The target was a HicB-like antitoxin domain-containing protein from a toxin-antitoxin system, possibly represented here by a single domain. The site comprised one helical face, neighbouring strands and their adjoining loops, and the binder was a nanobody (VHH).

Target sequence: MAKYTIILEPNDPQEGYTIRVPALPGCVTYGRTKKEALARAKEAIEGFIEGLEKAGEPVPEEITPVEMDTVTV

Starting nanobody: QVQLVESGGGLVQAGASLRLSCAASGSISDADIMNQGWYRQAPGKQRELVAAIGLFNDIPNYADSVKGRFTISRDRAKNMVYLQMNSLKPEDTAVYYCNFFLYSRGKFSLSWGQGTQVTVSS

Backbone model:
Amino acid sequence: MAKYTIILEPNDPQEGYTIRVPALPGCVTYGRTKKEALARAKEAIEGFIEGLEKAGEPVPEEITPVEMDTVTV
Amino acid sequence: QVQLVESGGGLVQAGASLRLSCAASGSISDADIMNQGWYRQAPGKQRELVAAIGLFNDIPNYADSVKGRFTISRDRAKNMVYLQMNSLKPEDTAVYYCNFFLYSRGKFSLSWGQGTQVTVSS
Repeated sequence: MAKYTIILEPNDPQEGYTIRVPALPGCVTYGRTKKEALARAKEAIEGFIEGLEKAGEPVPEEITPVEMDTVTV
Repeated sequence: QVQLVESGGGLVQAGASLRLSCAASGSISDADIMNQGWYRQAPGKQRELVAAIGLFNDIPNYADSVKGRFTISRDRAKNMVYLQMNSLKPEDTAVYYCNFFLYSRGKFSLSWGQGTQVTVSS
């Protein structure tokens, strides 16, 4: 089972969230709520991978987990 | 159902500029487009992302190798995407492909163009 890190970005000042997938550049979607955006992300990743496979392109894998951290300045 | 056609490729010398265009035909609306991008494939190499622009904020994303030299833009009314390529180098030689990532009638799909050759001589 492949896993992909997703990034949810609020669309402030607009409503909703944009989803990006770092390992799949161009796999982007959105949802009005966080719940909708997360459900939409699964469908988007599946469709993007299917599209790559049909085009005979390799499907990138997420080998190194993405990390998030903060720095006080 | 969506057909993408690239244009604007050619043979140029290092340091020159080219502008690529990608036109979509078929039944799509601006709201169906989740992402538009440019990829390239050099002989013997895998296809790689060059630039992409998303639906909501029009914020572009670039490969490190082209930052500062290439600019992606789009015309929402015509469902077109462009790639302005400045300061071209021999290593930019490749077939350039556009793609659209679509969400229509509850289904995601990825559409590709046939490609346009860009050749940069030293």

All structures and binding effects were computed rather than measured. Residues are numbered sequentially along each chain, not by an antibody scheme. Substitutions were made in the binder, and each mutant was built on and compared with the working design, the best up to that point.

## Mutant 1

Introduced into the binder, M34L + N57R + F108Y improved the predicted affinity. In CDR3, Tyr108 kept the phenylalanine's packing against target Thr29, Glu43 and Ala44, lost that against Arg40, and added a hydrogen bond to Thr29. In CDR2, Arg57 bonded to the backbone of target Pro10, whereas the shorter asparagine had no stable partner. CDR1 Leu34 only grazed target Val28, giving up the methionine's contacts with Thr29 and Tyr30, and binder Leu55 also left Tyr30. The new hydrogen bonds may have outweighed the lost packing, although no substitution was tested alone. This mutant became the working design.

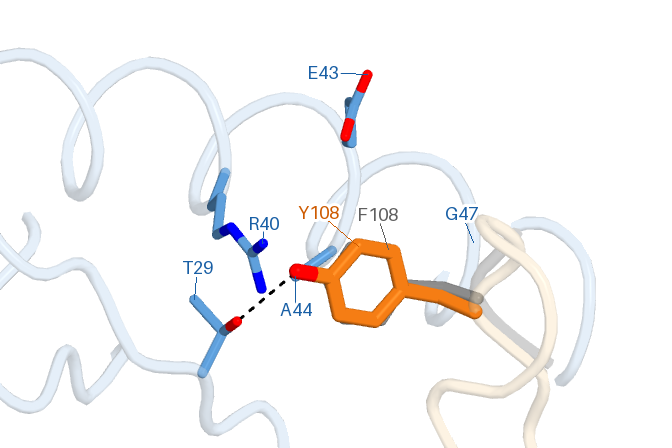
F108Y beside target Thr29, Arg40, Glu43, Ala44 and Gly47, with the old side chain gray, the new one orange and the target blue. Only one of the repeated predictions is pictured each time, with dashes for its possible hydrogen bonds; the text goes by what most predictions agree on, which may be fewer bonds.

## Mutant 2

Per the model, F101Y + L110Y probably impaired recognition severely, and no reliable complex was obtained. In CDR3, Phe101 had lain against target Cys27, Ala44 and Phe48, and Leu110 against Phe48, Gly51 and Leu52. This largely nonpolar patch may have had no room for added bulk or hydroxyl groups.

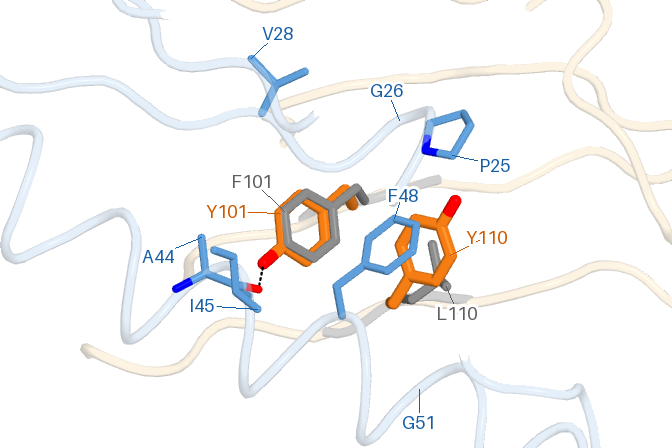
F101Y + L110Y among target Pro25, Gly26, Val28, Ala44, Ile45, Phe48 and Gly51.

## Mutant 3

Relative to the working design, L34Y + F56I + L110I was predicted to bind much more weakly. Tyr34 contacted target Val28 and Thr29 and hydrogen-bonded to Arg40. CDR2 Ile56 kept the phenylalanine's contact with target Tyr30 but exchanged Thr18 for Asn11, while Ile110 retained the leucine's partners. Binder Lys107 gained a salt bridge to target Glu50 but also approached the like-charged Lys54. Repulsion or loss of the ring at 56 may have contributed, but the contacts gave no clear explanation.

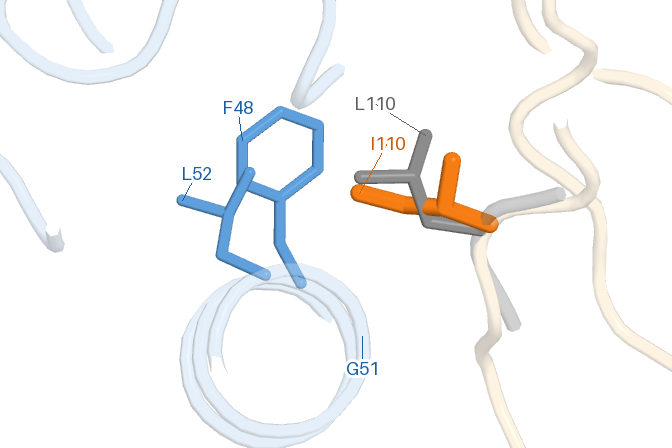
L110I with target Phe48, Gly51 and Leu52.

## Mutant 4

For N35S, the computed call was no appreciable difference. In CDR1, serine touched target Gly26 as asparagine had, and added a hydrogen bond to its backbone. That bond did not yield a clear gain, and the working design was retained.

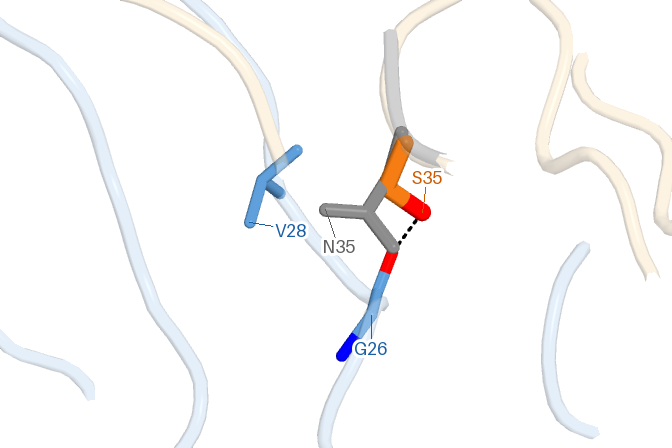
N35S near target Gly26 and Val28.

## Mutant 5

I28L + Y103P greatly compromised the predicted affinity, leaving the binding mode uncertain. CDR1 Ile28 had made no persistent contact, and CDR3 Tyr103 had only brushed target Arg40, so lost contacts hardly explained the result. Proline restricts the backbone and may have distorted CDR3, though its effect was not isolated.

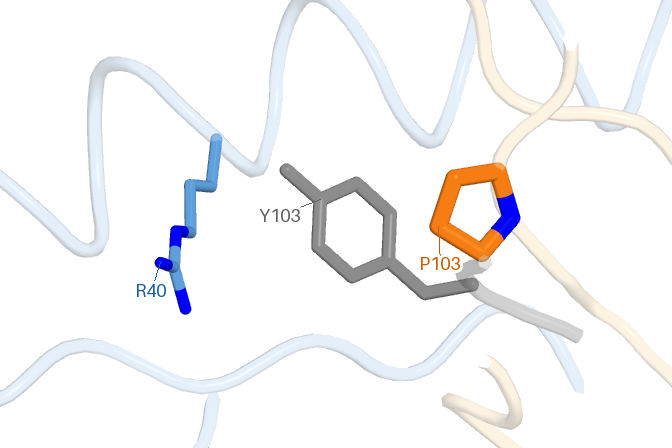
Y103P near target Arg40.

## Mutant 6

According to the model, G54E probably left recognition intact. The CDR2 glycine had no lasting partner, whereas glutamate rested against target Val28, presumably through its aliphatic stem. Binder Phe56 meanwhile lost target Thr18, which may have offset the gain. The substitution was not adopted.

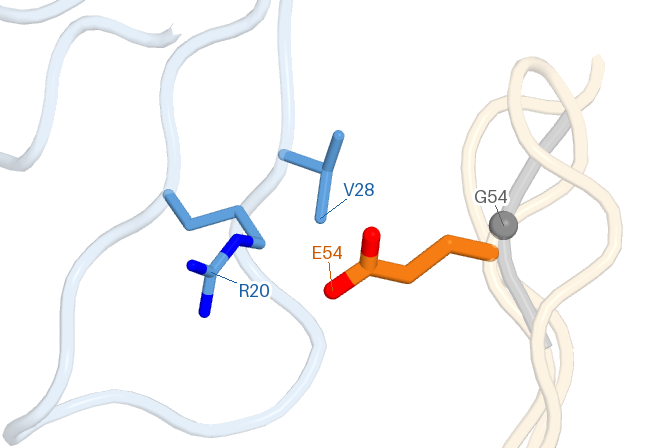
G54E near target Arg20 and Val28.

## Mutant 7

Compared with the working design, N35I + L110I was far weaker in predicted binding and could not be placed reliably. Asn35 had sat against target Gly26, and Leu110 against the helix. Because serine was tolerated at 35, a branched, nonpolar residue may have suited that exposed backbone poorly, although this mutant alone could not apportion the loss.

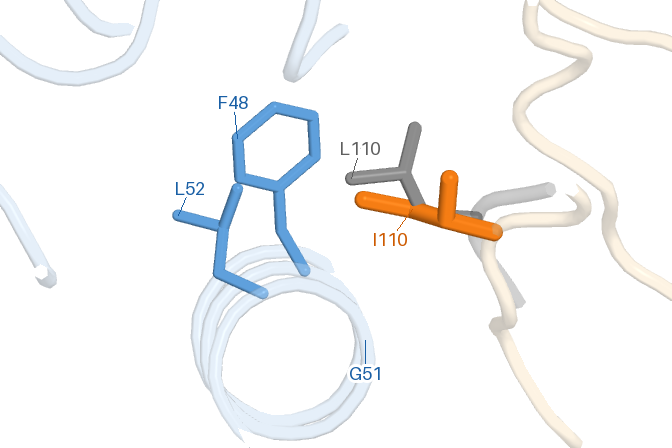
L110I beside target Phe48, Gly51 and Leu52.

## Mutant 8

The prediction for F56M + F101H + Y108I was much worse, with no dependable binding geometry. Phe56 had covered target Thr18 and Tyr30, Phe101 the patch around Phe48, and Tyr108 the surface spanning Thr29, Glu43 and Ala44. Removing the rings at 56 and 108 while making 101 more polar plausibly undermined packing across the site.

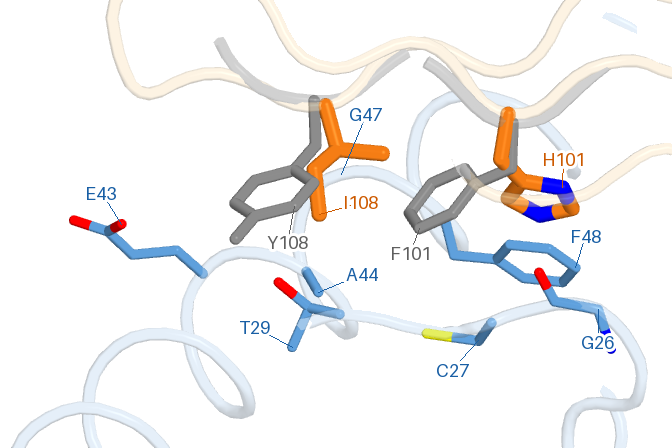
Y108I + F101H laid onto the earlier design's pose, with target Gly26, Cys27, Thr29, Glu43, Ala44, Gly47 and Phe48.

## Mutant 9

Placed in the binder, L34G + F56E + Y108F sharply reduced the expected affinity, and no credible complex emerged. Y108F removed the hydroxyl that had bonded to target Thr29, but the starting design had bound the site in the model with phenylalanine there. Replacing the ring against target Tyr30 with a charge, or loosening CDR1 with glycine, therefore seemed likelier causes.

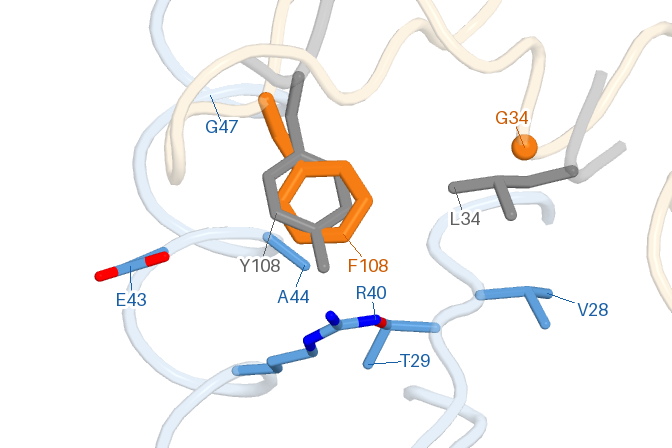
Y108F + L34G with target Val28, Thr29, Arg40, Glu43, Ala44 and Gly47.

## Mutant 10

In the model, L34V + Y108V probably damaged recognition heavily, and the binder's position was unresolved. Leu34 had contributed little direct contact. Valine at 108 could supply neither tyrosine's broad ring nor its hydrogen bond to target Thr29, making it the more plausible, though unproven, cause.

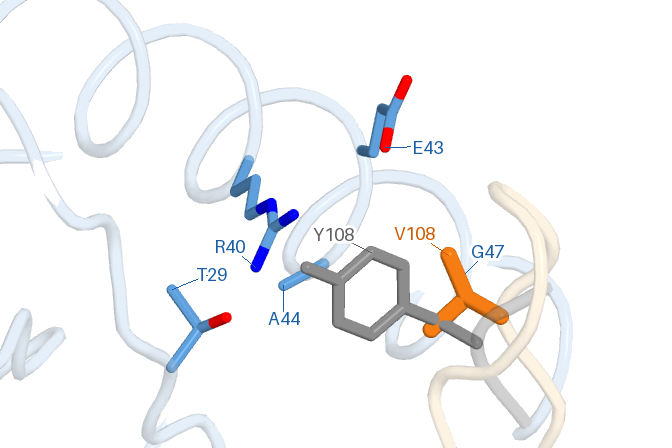
Y108V with target Thr29, Arg40, Glu43, Ala44 and Gly47.

## Mutant 11

Against the working design, N35S + G54E was predicted to bind more strongly. As in the single mutants, Ser35 bonded to the backbone of target Gly26 and Glu54 met Val28. The framework also gained contacts, binder Tyr39 with target Leu52 and Glu57, and binder Gln46 with target Pro58. Neither substitution had helped alone, suggesting that together they seated the nanobody more favorably. Both were carried forward.

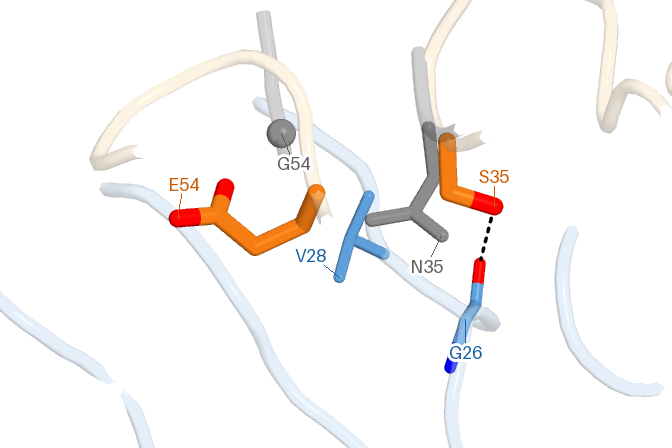
N35S + G54E with target Gly26 and Val28.

## Mutant 12

For P60T, the computed call was better. Neither proline nor threonine at this CDR2 position contacted the target consistently, so direct contacts did not explain the gain. Releasing proline's backbone constraint may have let the loop settle. This mutant became the working design.

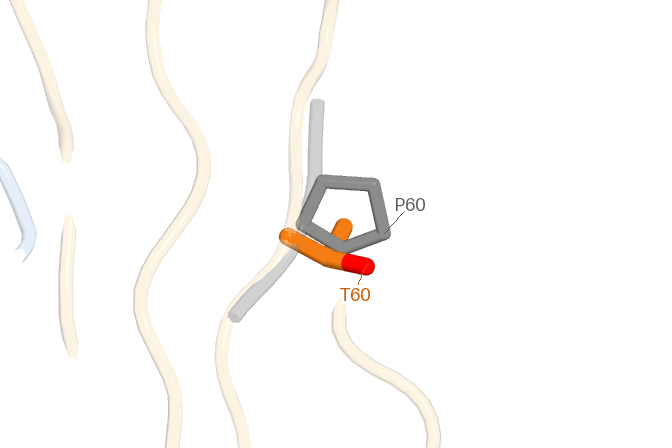
P60T, with no target residue close enough to be drawn.

## Mutant 13

Introducing A52R + Y103D lowered the predicted affinity. CDR2 Ala52 had nestled against target Pro25, whereas arginine bonded to that residue's backbone and reached Gly26 and Phe48. Asp103 lost the tyrosine's contact with target Arg40 and formed no stable salt bridge despite its complementary charge. Binder Tyr39 also left target Leu52 and Glu57, and binder Arg57 lost a hydrogen bond to target Thr18. The larger residue at 52 may have displaced the binder.

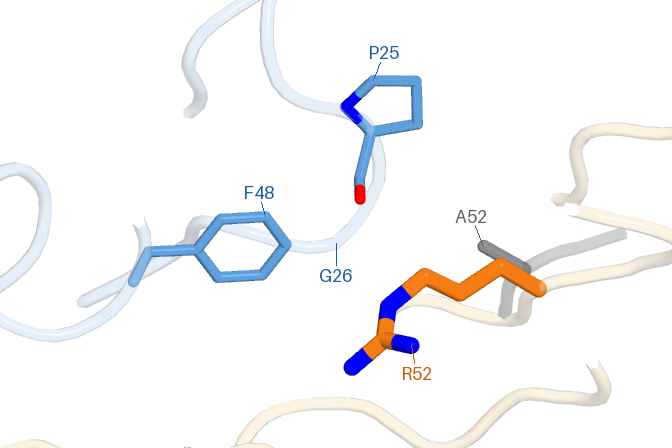
A52R with target Pro25, Gly26 and Phe48.

## Mutant 14

Per the model, L110I probably preserved recognition. Isoleucine, similar in size and hydrophobicity to leucine, covered the same target residues, Phe48, Gly51 and Leu52. This pointed to the accompanying substitutions as the source of the losses in mutants 3 and 7, although those had an earlier background. Leucine was retained.

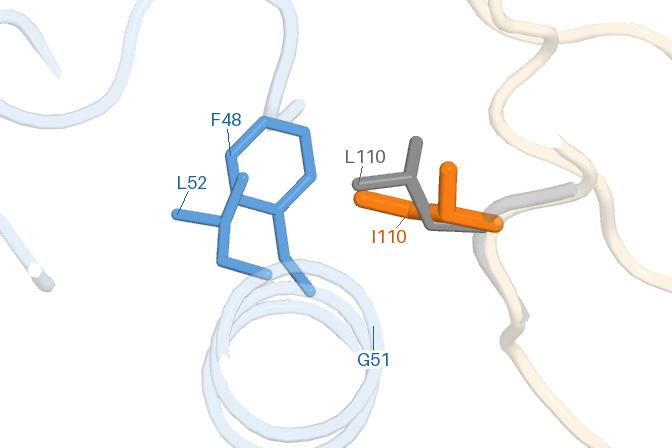
L110I against target Phe48, Gly51 and Leu52.

## Mutant 15

R105G + L110I and the working design were about equivalent in predicted binding. Ile110 again kept its helical partners, and CDR3 position 105 had no regular target contact as arginine or glycine, consistent with a dispensable side chain. Neither substitution was kept.

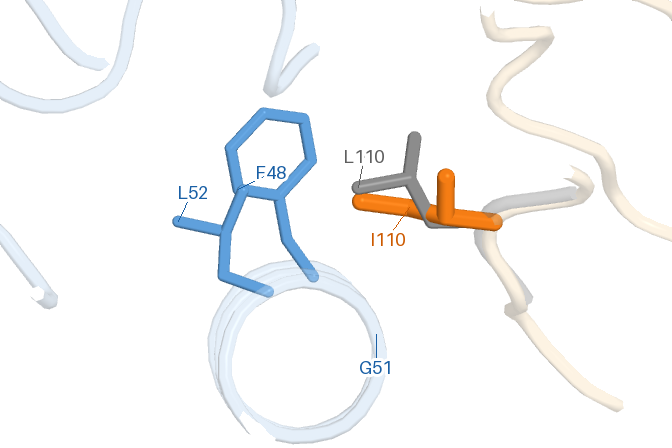
L110I alongside target Phe48, Gly51 and Leu52.

## Mutant 16

The prediction for S29D was essentially no difference. Neither residue at this CDR1 position engaged the target, so the added charge apparently found no partner. The working design was unchanged.

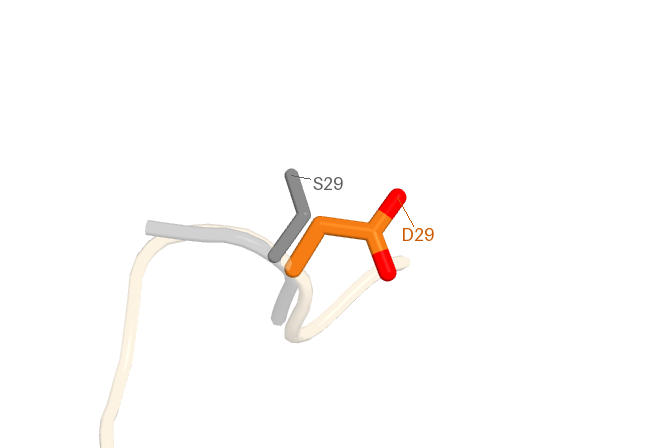
S29D, with no target residue near enough to be shown.

## Final design and target preferences

The best design was mutant 12, carrying M34L + N35S + G54E + N57R + P60T + F108Y. Its interface was modelled with confidence, and its predicted binding was far better than that of the starting nanobody.

Final sequence: QVQLVESGGGLVQAGASLRLSCAASGSISDADILSQGWYRQAPGKQRELVAAIELFRDITNYADSVKGRFTISRDRAKNMVYLQMNSLKPEDTAVYYCNFFLYSRGKYSLSWGQGTQVTVSS

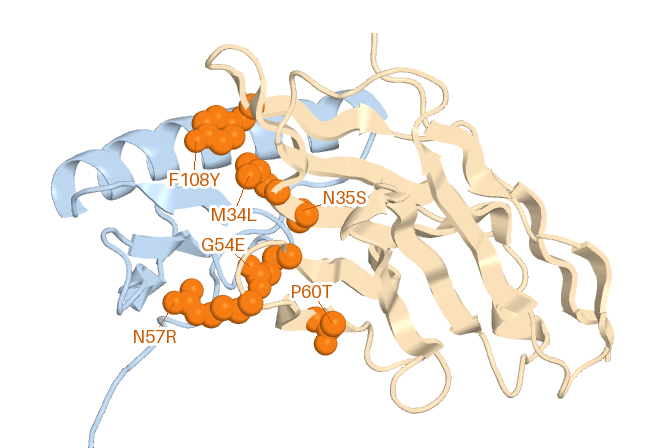
The final complex, with the target pale blue, the binder pale orange and side chains differing from the start as orange spheres.

The predictions favored a hydrophobic CDR3 against the target helix: phenylalanine at 101 and leucine or isoleucine at 110 around target Phe48, with tyrosine at 108 packing on Glu43 and Ala44 and hydrogen-bonding to Thr29 and Arg40. On the strands, the favored CDR2 placed Phe56 over target Thr18 and Val28 to Tyr30. Binder Arg57 formed a salt bridge with target Glu9 and hydrogen bonds to Pro10, Asn11 and Thr18.

A small polar Ser35 at target Gly26 was favored when paired with Glu54 at target Val28, as was threonine over proline at 60. Framework Tyr39, Gln46, Arg47 and Trp112 extended the interface along target Gly51 to Pro58, whereas the side chains at binder positions 29 and 105 appeared to matter little.

On the evidence of combined substitutions only, the predictions argued against losing the rings at 56 or 108, adding polarity at 101, and placing tyrosine at 110, isoleucine at 35, arginine at 52, or proline or aspartate at 103.